# Fitting a helical minibinder to ribosomal protein bL25

How does a binder grip a surface where aromatic rings lie among acids, bases and amides? Covering a ring can pay off, but covering a polar group costs it its water, and charges need suitable neighbours. That is the problem posed by the strands and loops of large ribosomal subunit protein bL25 from Gloeothece citriformis.

Target sequence: MQVTIECQKRPEGSKPNTLRRQGLIPAALYGHKGTESISLIIKEKDAQLLLKKASVNNTLVDVNIPDVPWSGKALIREVQTHPWKRFVYHLSFFSVAAHGKIDVVVPLNLVGESSGVKQGGIIEQVITEISVQCLPESIPETIEIDISPLKIGDSISVGDLQLSEGVTYLDDPTQTILTVMAPKKGSATEEETAEASA

The starting binder, 79 residues with two helices: SLLEREFRQMLALEFKRKYREEEARIARLRRWLAGRGRRKLSRREYRQREEQIESQEREFRMRKKVFLKQIKEYEEEED

In silico complex, binder last:
Amino acid sequence: MQVTIECQKRPEGSKPNTLRRQGLIPAALYGHKGTESISLIIKEKDAQLLLKKASVNNTLVDVNIPDVPWSGKALIREVQTHPWKRFVYHLSFFSVAAHGKIDVVVPLNLVGESSGVKQGGIIEQVITEISVQCLPESIPETIEIDISPLKIGDSISVGDLQLSEGVTYLDDPTQTILTVMAPKKGSATEEETAEASA
Amino acid sequence: SLLEREFRQMLALEFKRKYREEEARIARLRRWLAGRGRRKLSRREYRQREEQIESQEREFRMRKKVFLKQIKEYEEEED
């Protein structure tokens, strides 16, 4: 699915709250030319629509800036949203052109039914997404973890993941993603033997 | 307006914490690579990891630069 956004160069001297009152938001693009960045403005409504279609750090966005001019593919690296008013406060884009491999964040999808869970265990998932490096054309939507063979007490670490060709993890391979825990008596039902022993 | 100033302060603090955490994560990767990574990884794997860390550091510097401009604007906003 192709996701696009049109931006304009931010007028020099403009004030962020004045822009926001006009239905615009400040934004930035970097990574296109060394350490340089381009200050941008975007229609707030367009930013809202973009965020319905694109995931931060994961979705390639076609960014068009006619008045530079510049156009190319980018990742959304930063989103700031007003917590109560729900409008987008700021966006940052990282250009992926000419960088080769890029860093993306990919959600983990648990598949199968754990044998430990069948026996009353509870999955404690500590990490729900991981950072990987891949070519822009090879960004995985999800990374599947088969939990079927996991028993109570078993765990999966980042290093245990089976990644597609060309995808490499960036996180510490010894980090635990999930563990199958024994059921907690205090959080569900008190153990009957404990009550009976009184 | 007091509520808006507190929101801007909270944003600034949240993003400062986020950037400190990212910086610390990259430093931890560097320390791991210099120690256990050097001992455990093949020559090829070591170079790949080193290149990955260098890439992360380069982008972090660019993002931090953008973030610092943004914080300055939050501090200067009156309305």

All structures here are computed, and each change in binding reflects how a prediction model rates the interface, with nothing measured. Each mutant is made from the template, the best design so far. Residues belong to the binder unless marked as the target's.

## 1. V66→Y + E77→L

V66 in helix 2 rests on target Y30, while E77 in the tail engages target P16, N17 and R20. What do a ring and a leucine do here?

Result: Binding is predicted to stay about the same, and the template stands. Y66 adds target A28, E78, H90 and S92 to its reach, while L77 loses hold. Gain and loss might cancel, or both may matter little.

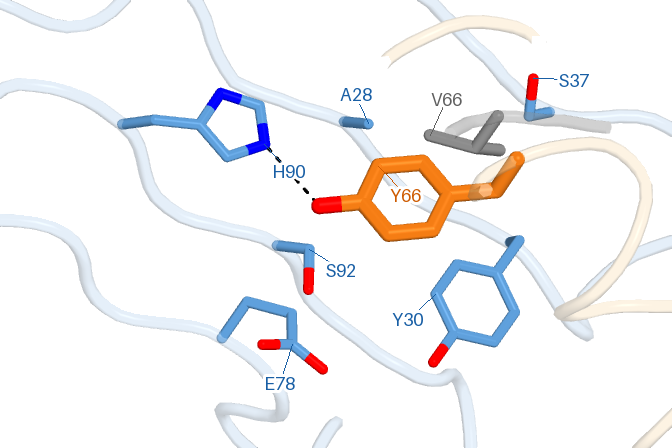
V66→Y, with the old side chain gray, the new one orange and target residues, including A28, Y30, E78, H90 and S92, blue. In every panel, a dashed line is a polar contact in that particular model; the text goes by what most predictions agree on, which may be fewer bonds.

## 2. R49→Y + K65→S

In helix 2, R49 hydrogen-bonds to the backbone of target Y169, and K65 grazes target T35. What if both lose their charge?

Result: The pair is predicted to impair binding. Y49 shifts to target P173, and S65 still only grazes target T35. Losing positive charge near target D171 may be the cost, though neither mutation is tested alone.

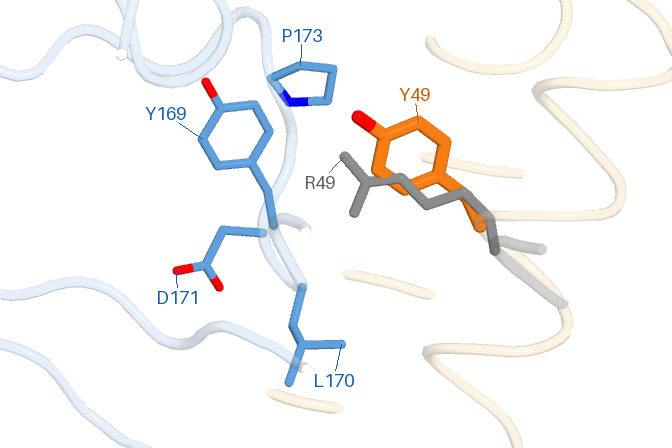
R49→Y beside target Y169, L170, D171 and P173.

## 3. K18→E + E73→T

K18 in helix 1 forms a salt bridge with target E78, and E73 in helix 2 forms one with target R10. What follows from reversing one charge and removing the other?

Result: This is predicted to diminish binding sharply. Both bridges vanish, and E18 faces target E78, acid against acid, while T73 keeps a contact with target P16. Lost attraction and new repulsion probably combine.

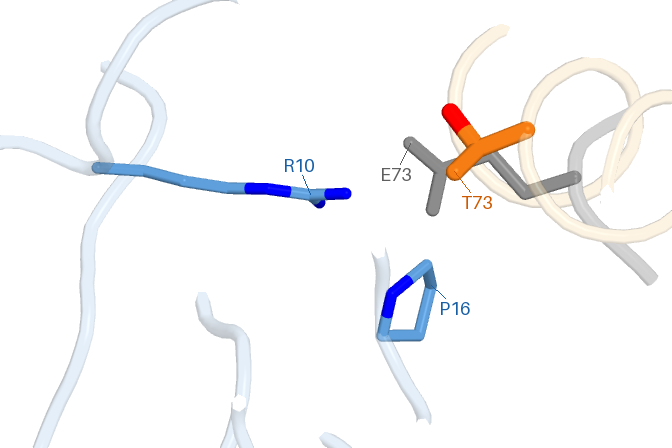
E73→T with target R10 and P16.

## 4. R36→Y + R49→K

R36 in helix 1 has no lasting partner, while R49 holds target Y169. How do tyrosine and lysine compare?

Result: Predicted binding barely moves, so the template stays. Y36 makes no steady contact, and K49 only skims target Y169, L170 and D171. Set beside mutant 2, this suggests that charge matters more at position 49 than arginine's hydrogen bond.

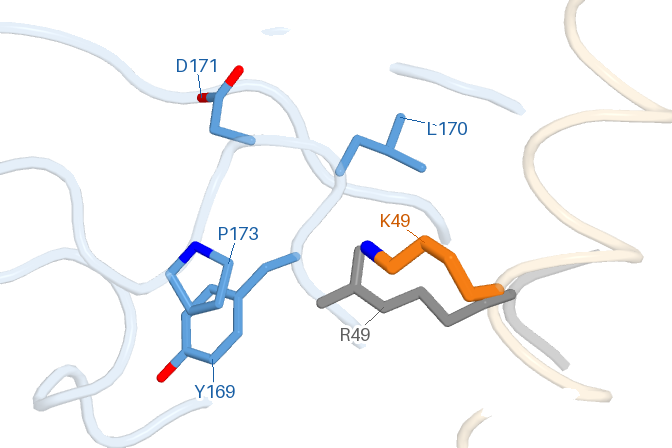
R49→K near target Y169, L170 and D171.

## 5. Q52→T + Q70→D

Along helix 2, Q52 hydrogen-bonds to target T168, and Q70 to target Q80 and H90. What happens with shorter polar side chains?

Result: Together they are predicted to impair binding. T52 lies against target Q133 and L170 without the hydrogen bond, and D70 bonds only to target H90. Shorter reach, or the cost of partly burying an acid, could be responsible.

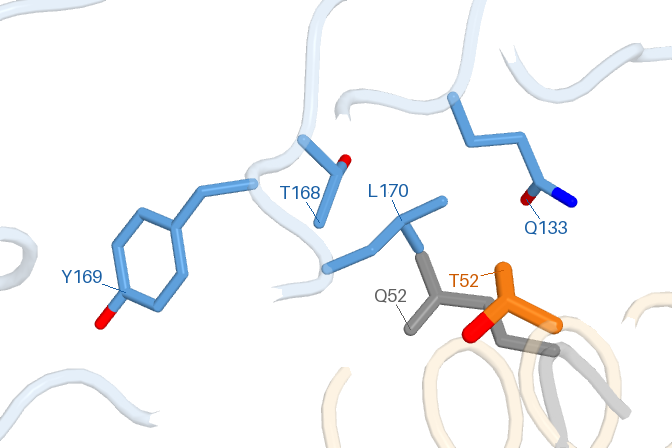
Q52→T among target Q133, T168 and L170.

## 6. Q56→M + Q70→L

Q56 in helix 2 brushes target D103 and L170, and Q70 bonds to target Q80 and H90. What if both turn hydrophobic?

Result: The change is predicted to improve binding slightly, and this mutant becomes the template. M56 settles on target L170, and L70 on target H90. Nonpolar contact seems to make up for the lost hydrogen bonds.

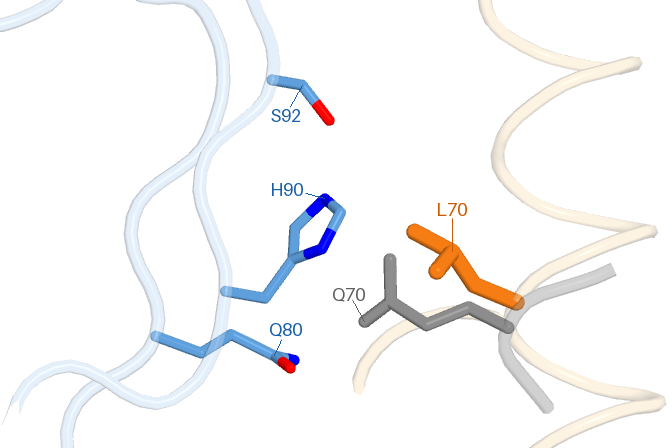
Q70→L with target Q80, H90 and S92.

## 7. L3→R + Q52→N

L3, early in helix 1, has no steady partner, while Q52 meets target Q133, T168 and L170. What do an arginine and a shorter amide change?

Result: Binding is predicted to hold level, and neither mutation is kept. R3 reaches target W84, and N52 keeps glutamine's partners, adding a hydrogen bond to target Q133. The extra contacts apparently count for little.

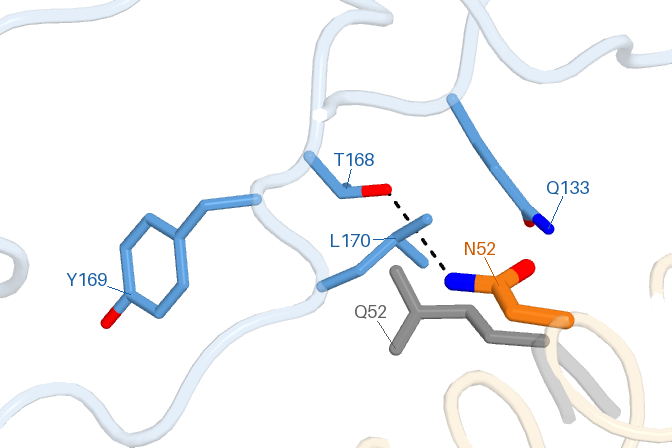
Q52→N beside target Q133, T168 and L170.

## 8. K18→H + L70→G

K18 pairs with target E78, and L70 covers target H90. How do histidine and glycine fare?

Result: These mutations are predicted to diminish binding. Neither new residue holds the target, and F7 slips off target H82, P83 and Y89. Histidine is mostly uncharged, and glycine has no side chain and can loosen a helix, so either could contribute.

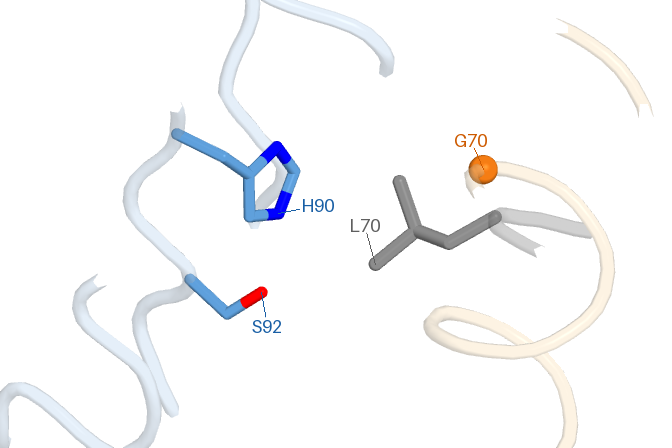
L70→G opposite target H90 and S92.

## 9. E77→N + E78→N

In the tail, E77 bonds to target N17 and R20, while the binder's own E78 grazes target N17. What if both acids become amides?

Result: No real change in binding is predicted, and the template stays. N77 keeps only target P16, and N78 remains peripheral. The tail's polar bonds look dispensable, perhaps because water competes for them.

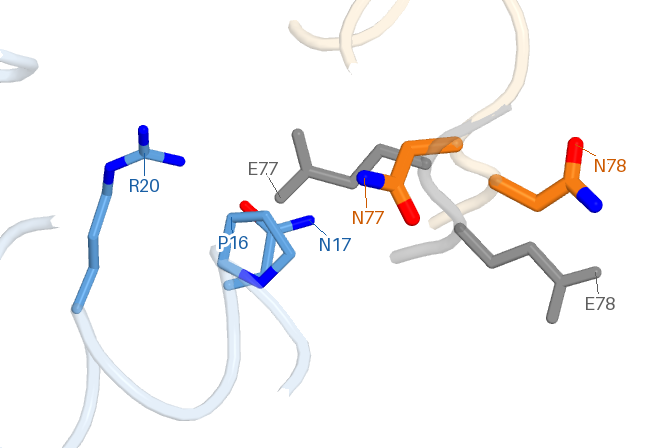
E77→N + E78→N near target P16, N17 and R20.

## 10. F7→W

F7 in helix 1 nestles among target H82, P83 and Y89. What does a larger ring do?

Result: Tryptophan is predicted to leave binding much as it is, so F7 stays. W7 keeps those partners and adds target T81, but E4 loses its salt bridge to target K85. The site seems to accept extra bulk without rewarding it.

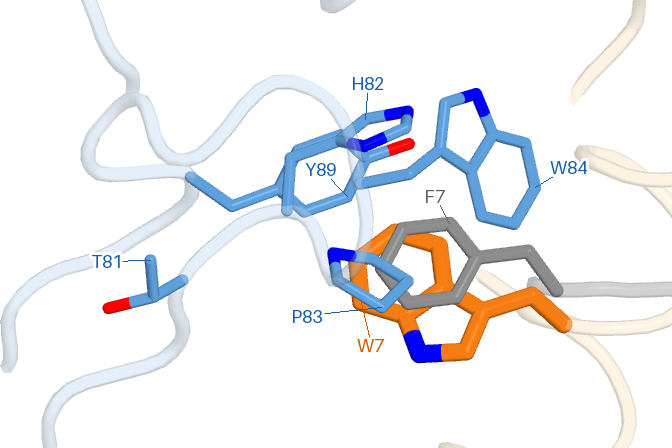
F7→W against target T81, H82, P83 and Y89.

## 11. A34→R

A34 in helix 1 makes no lasting target contact. Does a long, charged side chain matter here?

Result: Predicted binding is essentially unchanged, and alanine remains. R34 finds no partner either, probably because it lies too far from the target.

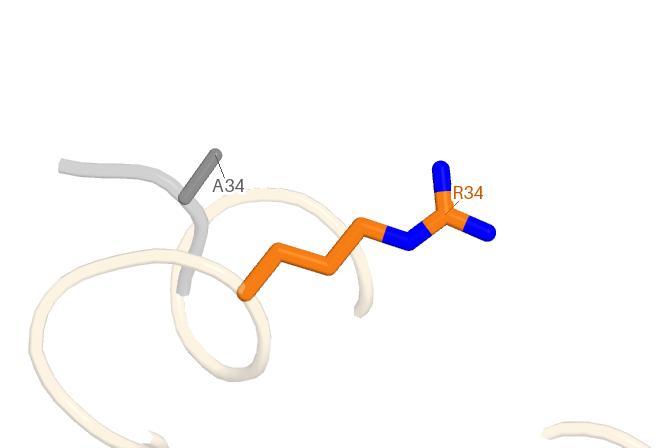
A34→R, with no target residue close enough to draw.

## 12. Y19→I

Y19 in helix 1 hydrogen-bonds to target E78 in the starting design, but has no steady contact in the current template. What does isoleucine do in its place?

Result: It is predicted to boost binding, giving a new template. I19 has no steady contact either, so direct contacts do not explain the gain. A subtle change in how the helices sit is one possibility.

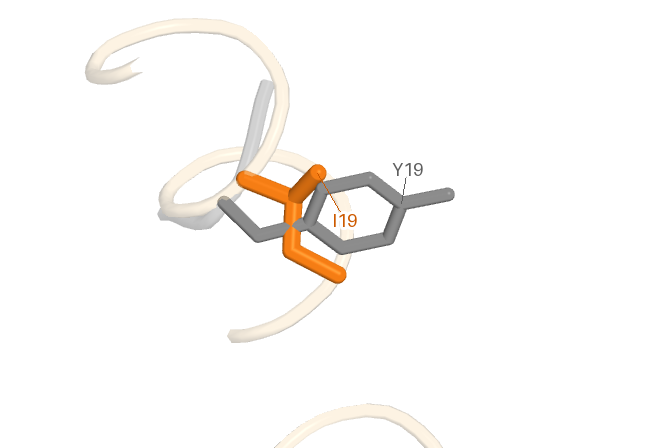
Y19→I, with no target residue near enough to show.

## 13. F15→M + Q52→N

F15 in helix 1 lies on target E78 and Q80, while Q52 spans target Q133 and T168 to L170. What if both shrink?

Result: The combination is predicted to improve binding and becomes the template. M15 only brushes the ring's former partners, L11 now meets target Q80, and N52 bonds to target Q133 and T168. Since Q52→N appears in the neutral mutant 7, removing a bulky ring from a polar patch is the likelier cause.

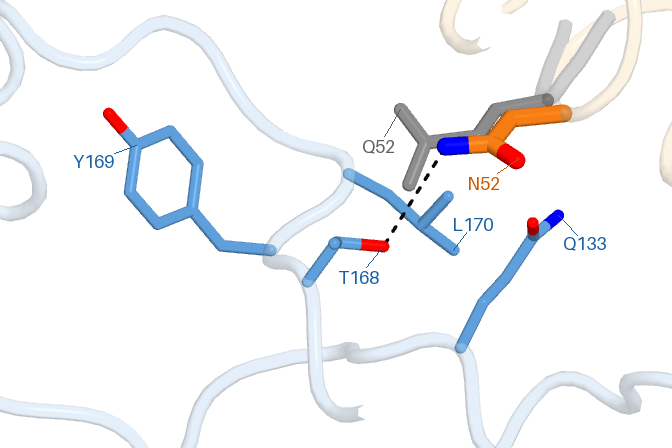
Q52→N with target Q133, T168, Y169 and L170.

## 14. M15→I + G35→R

M15 lightly touches target E78 and Q80, and G35, further along helix 1, has no partner. How do a branched side chain and an arginine fit?

Result: Binding is predicted to be similar, and the template holds. I15 grazes target Q80, and R35 finds nothing to hold. Position 15 does not appear to need methionine specifically.

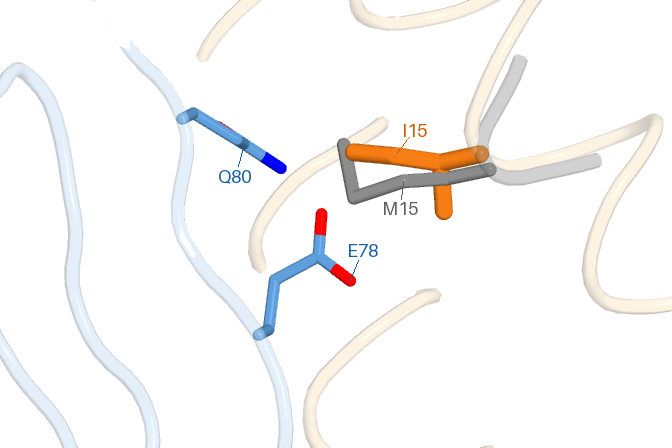
M15→I near target E78 and Q80.

## 15. E77→Y

E77 touches target P16 and bonds to target N17 and R20. What happens with an aromatic ring there?

Result: The swap is predicted to have little effect on binding and is not kept. Y77 leans on target P16 and N17 without the polar bonds, again suggesting a tolerant position.

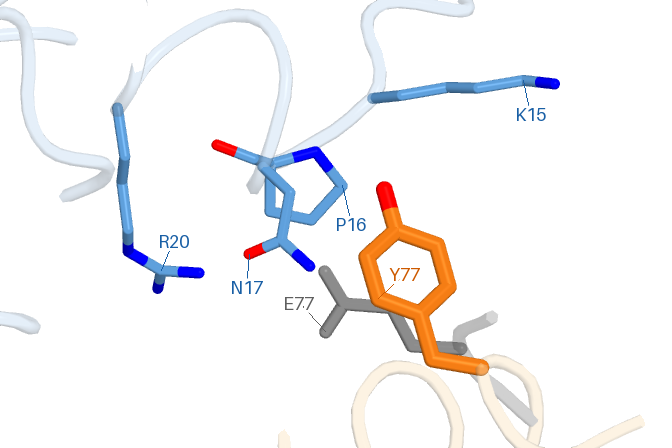
E77→Y beside target K15, P16, N17 and R20.

## 16. M15→R + E77→T

M15 sits at the edge of target E78, and E77 pairs with target R20. What if the first gains a charge and the second loses one?

Result: Predicted binding stays level, leaving the template in place. R15 forms a salt bridge with target E78, while T77 lets go. The bridge may add little because K18 already pairs with that acid.

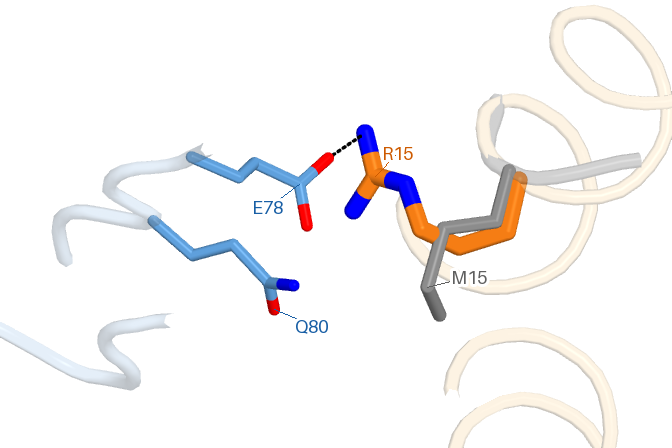
M15→R with target E78 and Q80.

## 17. N52→Q + F67→L

N52 bonds to target Q133 and T168, and F67 in helix 2 rests on target E78. What comes of lengthening one and trimming the other?

Result: This is predicted neither to boost nor to diminish binding appreciably, so the template stays. Q52 reaches target Y169 and L170 again, while L67 scarcely meets target E78. The ring at position 67 seems optional.

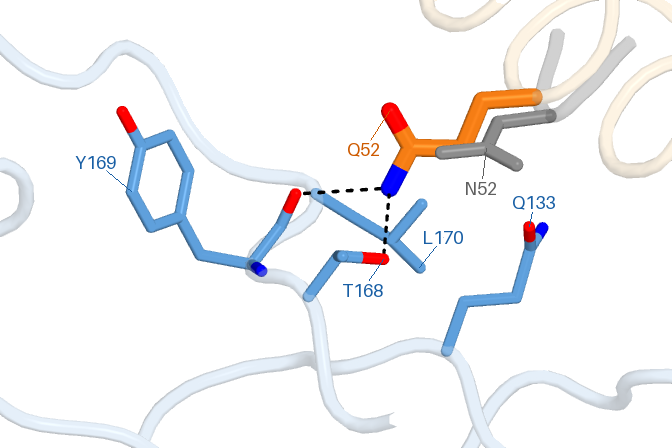
N52→Q among target Q133, T168, Y169 and L170.

## 18. N52→Q

N52 holds target Q133 and T168. What does glutamine do on its own?

Result: Binding is predicted to remain about the same, and N52 is retained. Q52 keeps the hydrogen bond to target T168 and adds contact with target L170. Either amide serves, which points to F15→M as the main source of the gain in mutant 13.

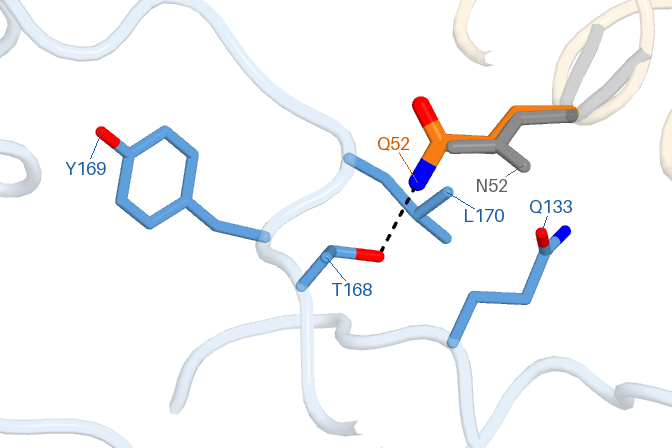
N52→Q beside target Q133, T168 and L170.

## 19. F7→T

F7 fits against target H82, P83 and Y89. How does a small polar residue compare?

Result: Threonine is predicted to impair binding. T7 still touches target P83 and Y89 but loses target H82, and nearby E4 releases target H82 and K85. A large ring probably anchors this end of helix 1.

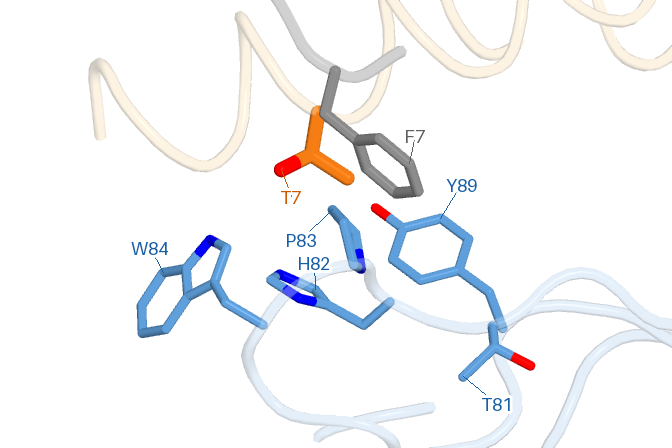
F7→T with target H82, P83 and Y89.

## The resulting design

The best design is mutant 13, which carries F15→M + Y19→I + Q52→N + Q56→M + Q70→L. Together these are predicted to improve binding greatly over the start, and the interface is modelled with confidence.

Final sequence: SLLEREFRQMLALEMKRKIREEEARIARLRRWLAGRGRRKLSRREYRQREENIESMEREFRMRKKVFLKLIKEYEEEED

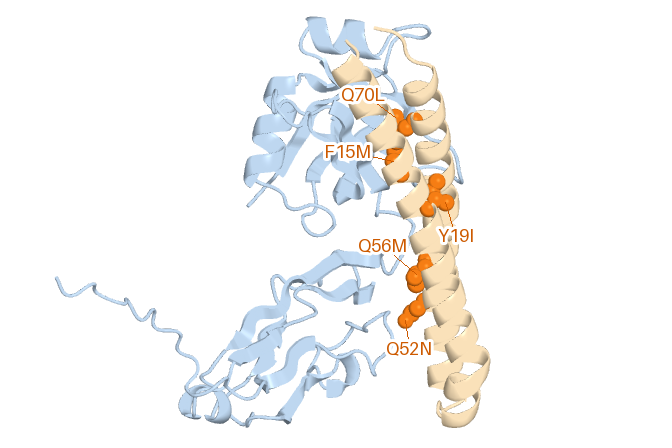
The final complex, with the target pale blue, the binder pale orange and side chains that differ from the start as orange spheres.

## What this target wants

The predictions favor an aromatic ring at binder position 7, against target H82, P83 and Y89. They also favor matched charges, with K18 facing target E78, E73 facing target R10, and a base at position 49. Hydrophobic residues at 56 and 70, on target L170 and H90, bring a slight predicted gain. The evidence on these charges and on 56 and 70 comes from paired mutations, so individual shares are uncertain.

Position 52 takes either amide to reach target T168. Position 15 appears to prefer a nonaromatic side chain, and isoleucine beats tyrosine at 19 for reasons the contacts leave open. Position 77 tolerates a wide range despite its polar bonds. E59, M62 and R63 gather around target Y30 in the model, but their importance is untested.

The predictions argue against a small polar residue at 7, and against the combinations that remove the salt bridges at 18 and 73, strip the charges from 49 and 65, or put aspartate or glycine at 70.